A minibinder against a cyanobacterial HigB family toxin

The surface covered by this binder lay on a type II toxin-antitoxin system HigB family toxin from Cyanophyceae. It comprised a basic N-terminal strand and helix, neighbouring strands bearing hydrophobic side chains, and the C-terminal tail. The 74-residue binder met it with its first and third helices and the loop preceding the third.

Target sequence: MRIIKKSRIKEYWEKYPDAEASLITWTKFIENQTWNSPTELSASSIFRPDPVKNLVVFNIGGNKYRLITYIDYTNQIIFIRDFLTHAEYEKNKWKNDAWFNS

Starting binder: SYIDRVIDQAGFLLAALNRGPRGAELRRVFRRLERRWRQLKRFYEENPDYEDYDDVGYLLDSIRRALEKARRSQ

Predicted structure:
């Protein structure tokens, strides 16, 4: 898949340096994926991708961080939406994203 | 930034095209987005260092292909 706003990944590990190795591995992993559906994506054991309505949430740095994305399966594109600590993720404010219910 | 806004608008438009055939309305939205990008593109061509620049061209090409496919299916 092509990652849109891939530059955001570097911004995230500059803010959270312990996420760098996991974010780099995630980036390389995604660029080799060709998921055609949320069902196919959910079968992945690495990064534990979790479809929640129109967004997909990945575990980064084990359970420490969540990467919020949107996947266009037709065009094989993944959009970076946000990057959260586990505590921030549990507050559910990321569900206010315009793409969440669209 | 202007590029971030164009990327978000292009992504949302592409998602809308995948969900259903609203071709005339979405073609008008796309034409407006293309015009905005042509104005901005000249600025960024003079400043080619901007990271995400190539993402805009990629998304607009994807939208153009999706609109053409929808037209051929009618």
């Amino acid at each position: 898949m092509r990652i849109i706003k891939k530059s955001r990944i570097k911004e995230y590990w500059e803010k959270y340096p312990d996420a760098e190795a996991s974010l780099i591995t995630w980036t390389k992993f995604i660029e080799n994926q060709t998921w055609n559906s949320p069902t196919e994506l959910s079968a992945s054991s690495i990064f534990r991708p979790d479809p929640v309505k129109n967004l997909v949430v990945f575990n980064i740095g084990g359970n420490k961080y969540r990467l919020i994305t949107y996947i266009d399966y037709t065009n094989q594109i993944i959009f970076i939406r946000d990057f959260l600590t586990h505590a921030e993720y549990e507050k559910n404010k990321w569900k206010n994203d315009a793409w969440f219910n669209s | 930034s202007y590029i971030d806004r164009v990327i978000d608008q292009a992504g949302f438009l592409l998602a809308a095209l995948n969900r259903g055939p609203r071709g005339a309305e979405l073609r008008r939205v796309f034409r407006r987005l293309e015009r905005r990008w042509r104005q901005l593109k000249r600025f960024y061509e003079e400043n080619p260092d901007y990271e995400d620049y190539d993402d805009v061209g990629y998304l607009l090409d994807s939208i153009r292909r999706a609109l053409e496919k929808a037209r051929r299916s009618q």

All structures and binding effects here were computed, and none was measured experimentally. Every mutation was made in the binder, and each mutant was compared with the parent sequence, the best design up to that point.

Under Ala15 to His, predicted binding was preserved. In the first helix, Ala15 had rested against target Tyr70; histidine kept that contact, hydrogen-bonded to target Tyr70 and Ser102, and reached target Trp99. Binder Asp8 meanwhile lost its salt bridge to target Arg81, perhaps cancelling the gain. The parent sequence stayed.

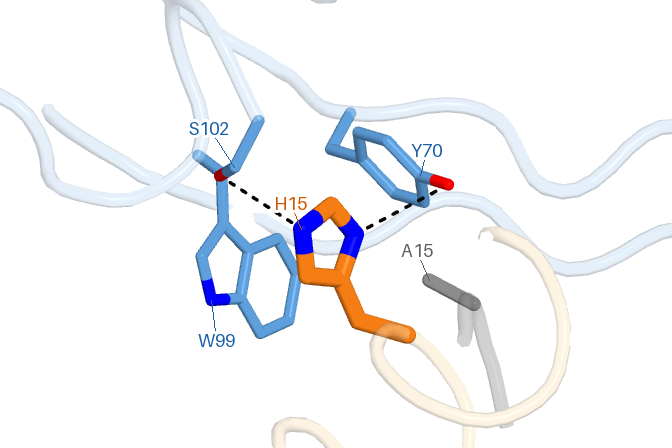
Ala15 to His beside target Tyr70, Trp99 and Ser102, with the old side chain gray, the new one orange and target residues blue. These views use one predicted model apiece and draw its polar contacts as dashes; the description keeps to bonds found in a majority of the models.

Once Asp52 to Tyr and Tyr58 to Ile were made, the binder was predicted to grip far more loosely. Asp52, in the loop, had hydrogen-bonded to target Ser7, while Tyr58, in the third helix, had lain against target Arg2 and Ile77. The mutant could not be placed reliably, and either change might have been responsible.

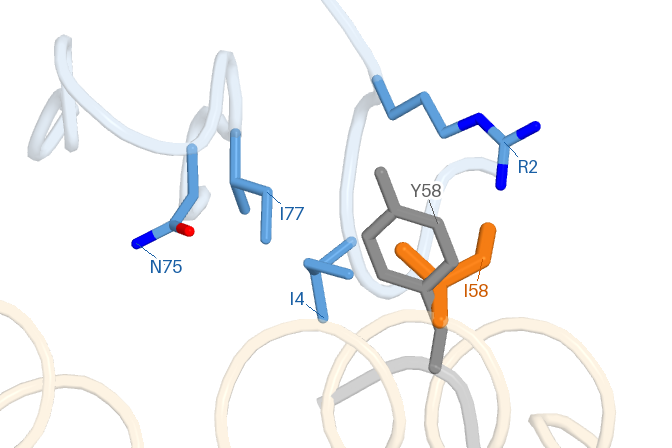
Tyr58 to Ile, with target Arg2, Ile4, Asn75 and Ile77.

With Arg19 to Tyr and Asp54 to Tyr, the binder was expected to bind much as before. The first-helix arginine's hydrogen bond to the backbone of target Ser102 disappeared, and third-helix position 54 only grazed target Arg2 with either side chain. Both positions seemed peripheral, and neither tyrosine was kept.

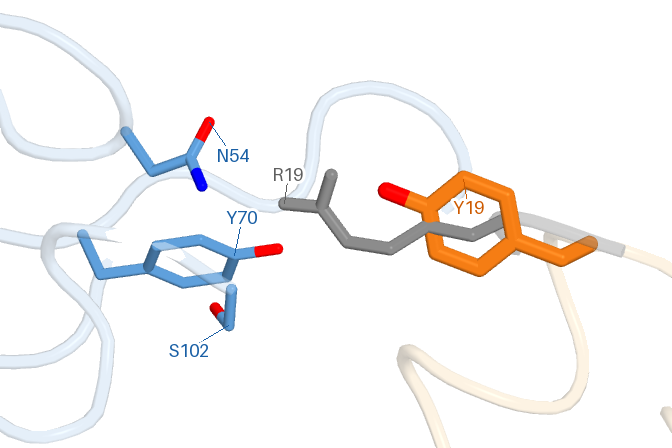
Arg19 to Tyr, with target Asn54, Tyr70 and Ser102.

When Asp55 to Glu was introduced, the modelled complex was much weaker. From the third helix, the aspartate had formed a salt bridge with target Arg2, touched target Ile4 and hydrogen-bonded to the backbone of target Lys5. Glutamate still reached Ile4 and the backbone but lost Arg2, suggesting that an extra methylene misplaced the charge.

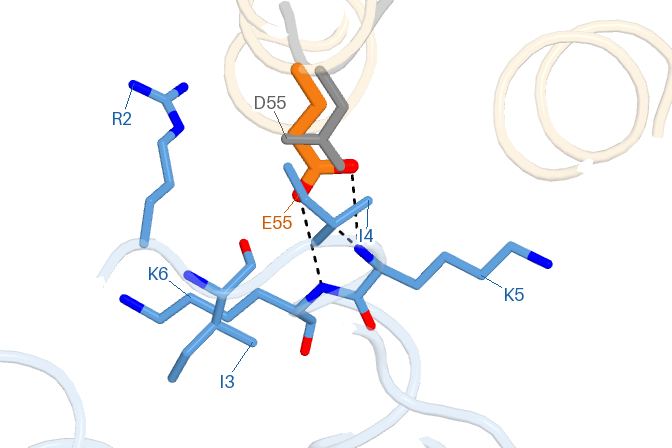
Asp55 to Glu, with target residues Arg2 through Lys6.

Predicted binding was maintained under Leu14 to Asn and Glu51 to His. Leu14, in the first helix, had leaned on target Asn75, which asparagine scarcely reached. In the loop, histidine kept the glutamate's contact with target Ser7 and added a hydrogen bond. Binder Asn18 lost its bond to target Asp72, and the pair was not retained.

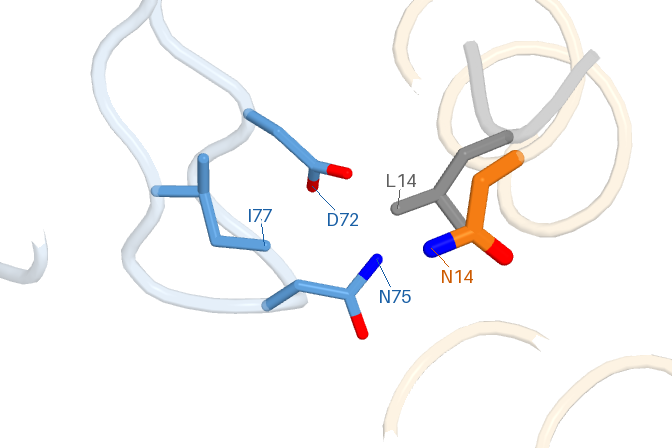
Leu14 to Asn, with target Asp72, Asn75 and Ile77.

After Leu59 to Arg, the computed grip was far looser. This third-helix leucine had sat against target Ile4 and Phe79, and the mutant had no dependable bound structure. A long, charged side chain presumably suited that hydrophobic patch poorly.

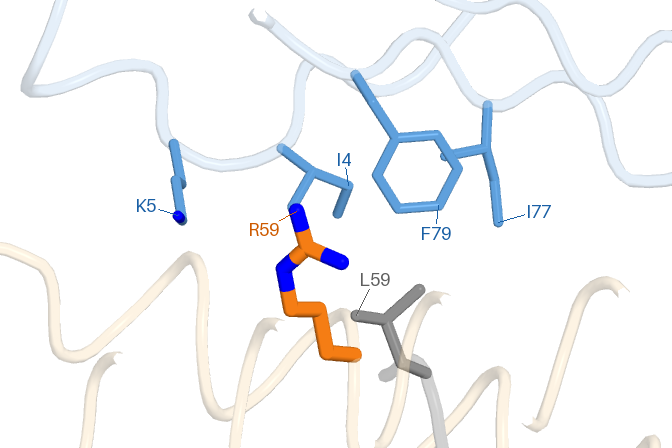
Leu59 to Arg, laid onto the earlier design's pose, with target Ile4, Lys5, Ile77 and Phe79.

With Leu14 to Met and Leu59 to Thr, predicted affinity hardly moved. Methionine merely brushed target Asp72, Asn75 and Phe79, and threonine kept only a glancing contact with target Ile4. Position 59 thus apparently tolerated a small neutral residue, so arginine's problem was probably charge or bulk. The parent sequence stood.

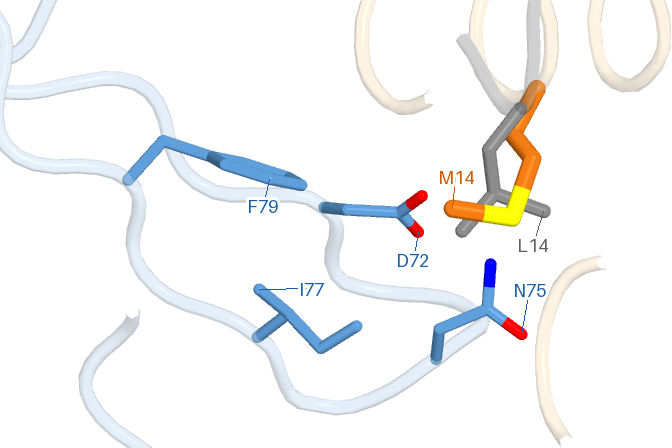
Leu14 to Met, with target Asp72, Asn75, Ile77 and Phe79.

Introducing Gly11 to Leu made the modelled complex much tighter. Glycine, in the first helix, had hardly reached target Phe79 and Trp99, whereas leucine nestled against both and against target Ile77. Covering this hydrophobic surface plausibly helped in this sequence, although contacts also shifted elsewhere, including closer packing of binder Asp52 on target Ser7. This mutant became the parent sequence.

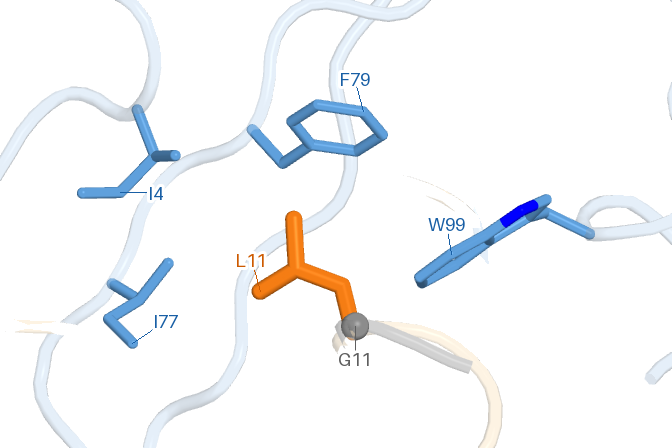
Gly11 to Leu, with target Ile4, Ile77, Phe79 and Trp99.

Under Leu14 to Pro, predicted binding was severely impaired. Leucine now only skimmed target Asp72 and Asn75, yet the mutant had no trustworthy placement. Since asparagine and methionine had been tolerated, the likely cause was distortion of the first helix by proline, which lacks a backbone amide hydrogen.

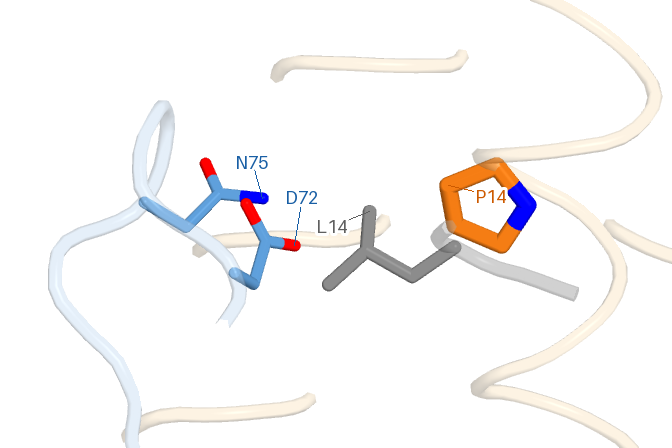
Leu14 to Pro, with target Asp72 and Asn75.

Once Arg42 to Ala was made, the expected grip matched that of the parent sequence. Neither residue at this second-helix position made lasting contact with the target, and the arginine stayed.

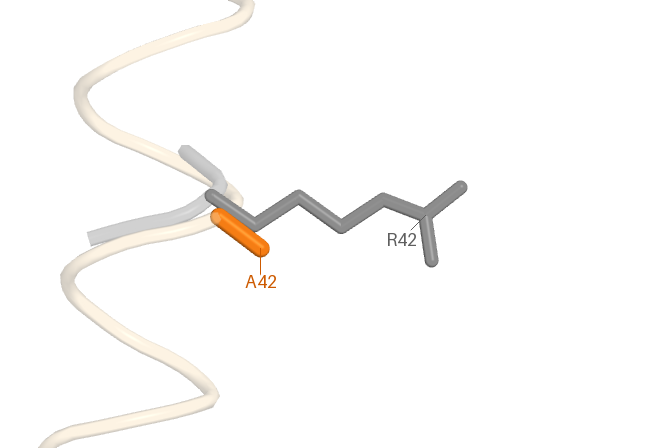
Arg42 to Ala, with no target residue close enough to be drawn.

With Tyr50 to Lys, the binder was predicted to bind about as well as before. The loop tyrosine had grazed target Lys5, and lysine found no steady partner. Binder Asp52 and Asp55 gained salt bridges to target Lys5 and Lys6, respectively, but Asp55 left target Ile4. The mutation was not kept.

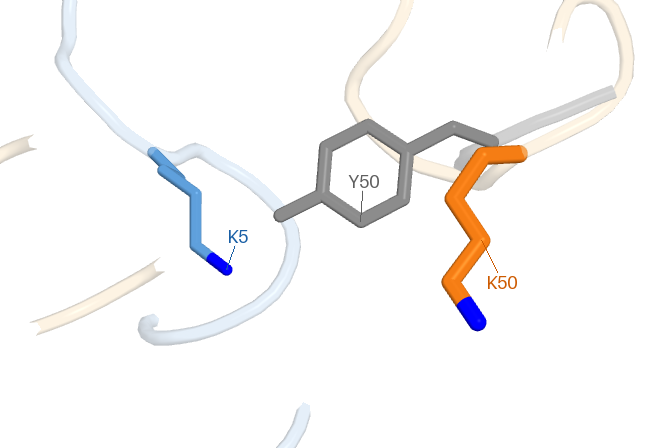
Tyr50 to Lys, with target Lys5.

When Glu51 to Met and Asp55 to Asn were introduced, the computed complex was weaker. Methionine lay against target Ser7 as glutamate had. Asparagine reduced the salt bridge with target Arg2 to a hydrogen bond, left target Ile4, and bonded to the backbone of target Ile3 in place of Lys6. The lost charge was the likelier cause, though the pairing left that unproven.

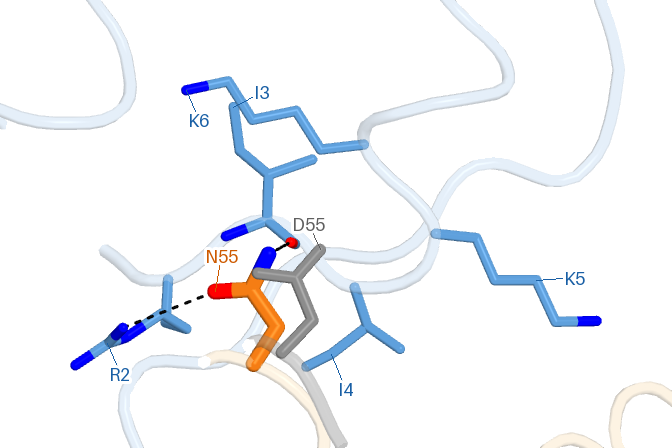
Asp55 to Asn, with target residues Arg2 through Lys6.

Modelled binding under Phe12 to Tyr was unchanged. Both rings packed from the first helix against target Trp99 and Ser102, and the hydroxyl added no new contact. Phenylalanine remained.

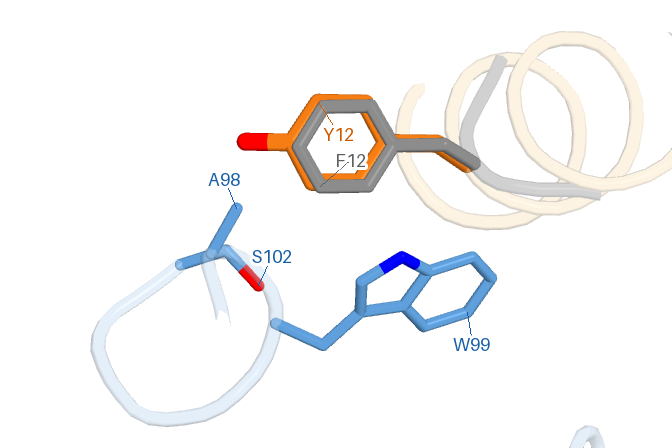
Phe12 to Tyr, with target Ala98, Trp99 and Ser102.

After Asp55 to Leu, the binder was expected to hold the target far more loosely, and no reliable complex emerged. Leucine could neither pair with target Arg2 nor accept a hydrogen bond from the backbone of target Lys6. Together with glutamate and asparagine, this suggested a need for both negative charge and short reach.

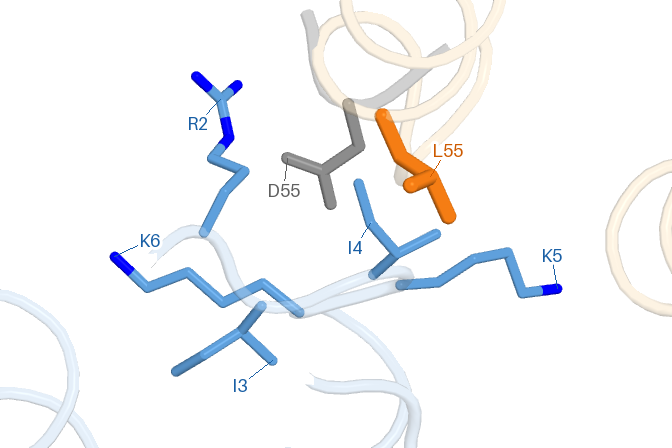
Asp55 to Leu, laid onto the earlier design's pose, with target residues Arg2 through Lys6.

With Asn18 to Gln and Tyr50 to Asp, the binder was predicted to bind more avidly. In the first helix, Asn18 had hydrogen-bonded to target Asp72 and touched target Thr74; the longer glutamine bonded to both Asp72 and target Asn75. Asp50 made no steady contact, though its charge may have suited the basic surface nearby, and binder Asp52 gained a salt bridge to target Lys5. The effects could not be separated, and both mutations entered the parent sequence.

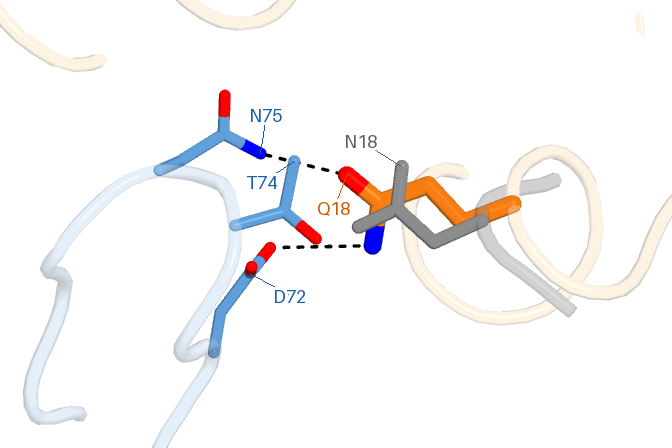
Asn18 to Gln, with target Asp72, Thr74 and Asn75.

When Phe12 to Trp and Ser62 to Asp were introduced, the predicted complex was much weaker. Phe12 had lain against target Trp99 and Ser102, and Ser62, in the third helix, against target Asn75. The bulkier ring might have crowded the target's tail, or the new acid been repelled by target Asp72, but without a credible pose neither explanation could be checked.

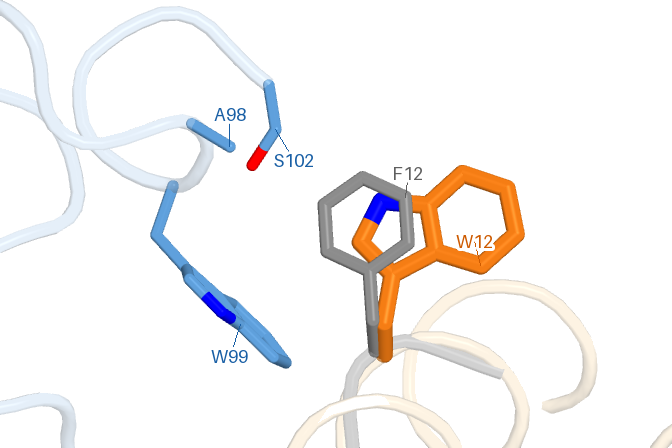
Phe12 to Trp, with target Ala98, Trp99 and Ser102.

Under Leu11 to Gly, predicted binding improved. The reversion gave up leucine's packing against target Ile77, Phe79 and Trp99, while binder Ala15 settled against target Tyr70 and binder Ile7 moved from target Phe79 to Lys5. These contacts did not really explain the gain, given leucine's earlier benefit; the preference may have depended on Gln18 and Asp50. Glycine was carried forward.

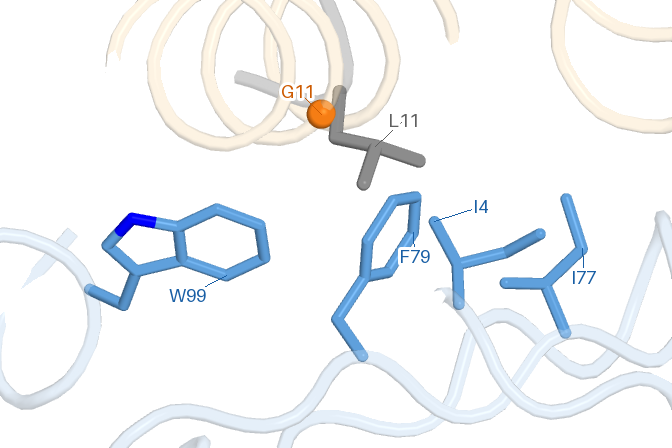
Leu11 to Gly, with target Ile4, Ile77, Phe79 and Trp99.

Once Phe12 to Tyr was made in this new parent sequence, the computed grip was about the same. Either ring lay against target Ala98, Trp99 and Ser102, so the hydroxyl again seemed to offer nothing, and it was not kept.

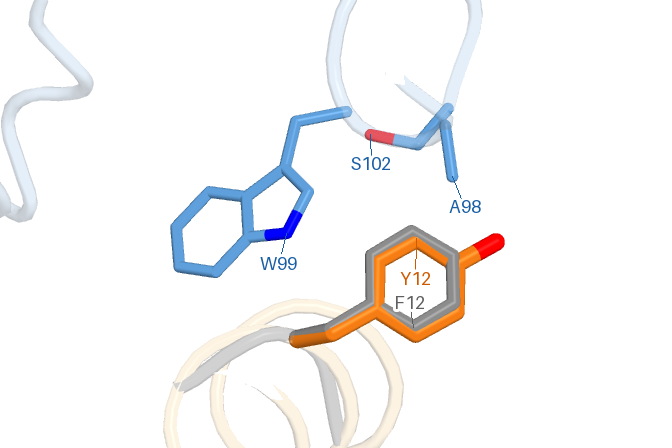
Phe12 to Tyr, with target Ala98, Trp99 and Ser102.

The best design overall differed from the start only by Asn18 to Gln and Tyr50 to Asp. It had a confidently modelled interface and was predicted to bind far better than the starting binder.

Final binder: SYIDRVIDQAGFLLAALQRGPRGAELRRVFRRLERRWRQLKRFYEENPDDEDYDDVGYLLDSIRRALEKARRSQ

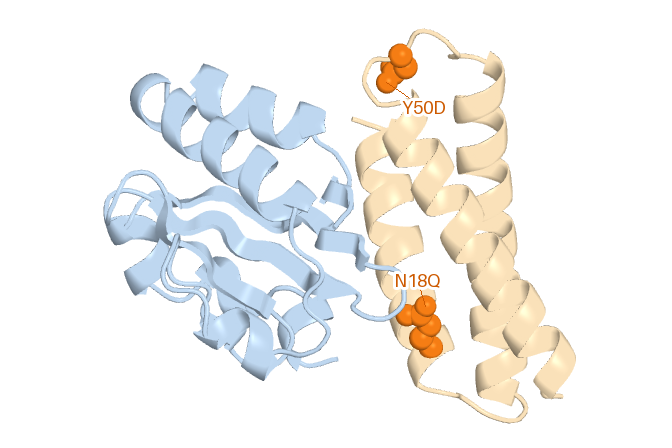
The final complex, with the target pale blue, the binder pale orange and side chains differing from the start as orange spheres.

The predictions favored acidic binder residues facing the target's basic N-terminal segment. Clearest was Asp55, whose short carboxylate side chain engaged target Arg2 and Lys6 and the adjoining backbone. In the final model, binder Asp52 and Asp4 also paired with target Lys5, and binder Asp8 with target Arg8 and Arg81.

Elsewhere, the models favored an uncharged residue such as binder Leu59 over target Ile4 and Phe79, phenylalanine or tyrosine at binder position 12 against target Trp99, and binder Tyr58 left against target Arg2 and Ile77. Binder Gln18, bridging target Asp72 and Asn75, was favored together with binder Asp50, and the choice of leucine or glycine at position 11 appeared to depend on the surrounding sequence. The predictions argued against replacing Asp55, against arginine at 59 or proline at 14, and against combining Tyr52 with Ile58 or Trp12 with Asp62.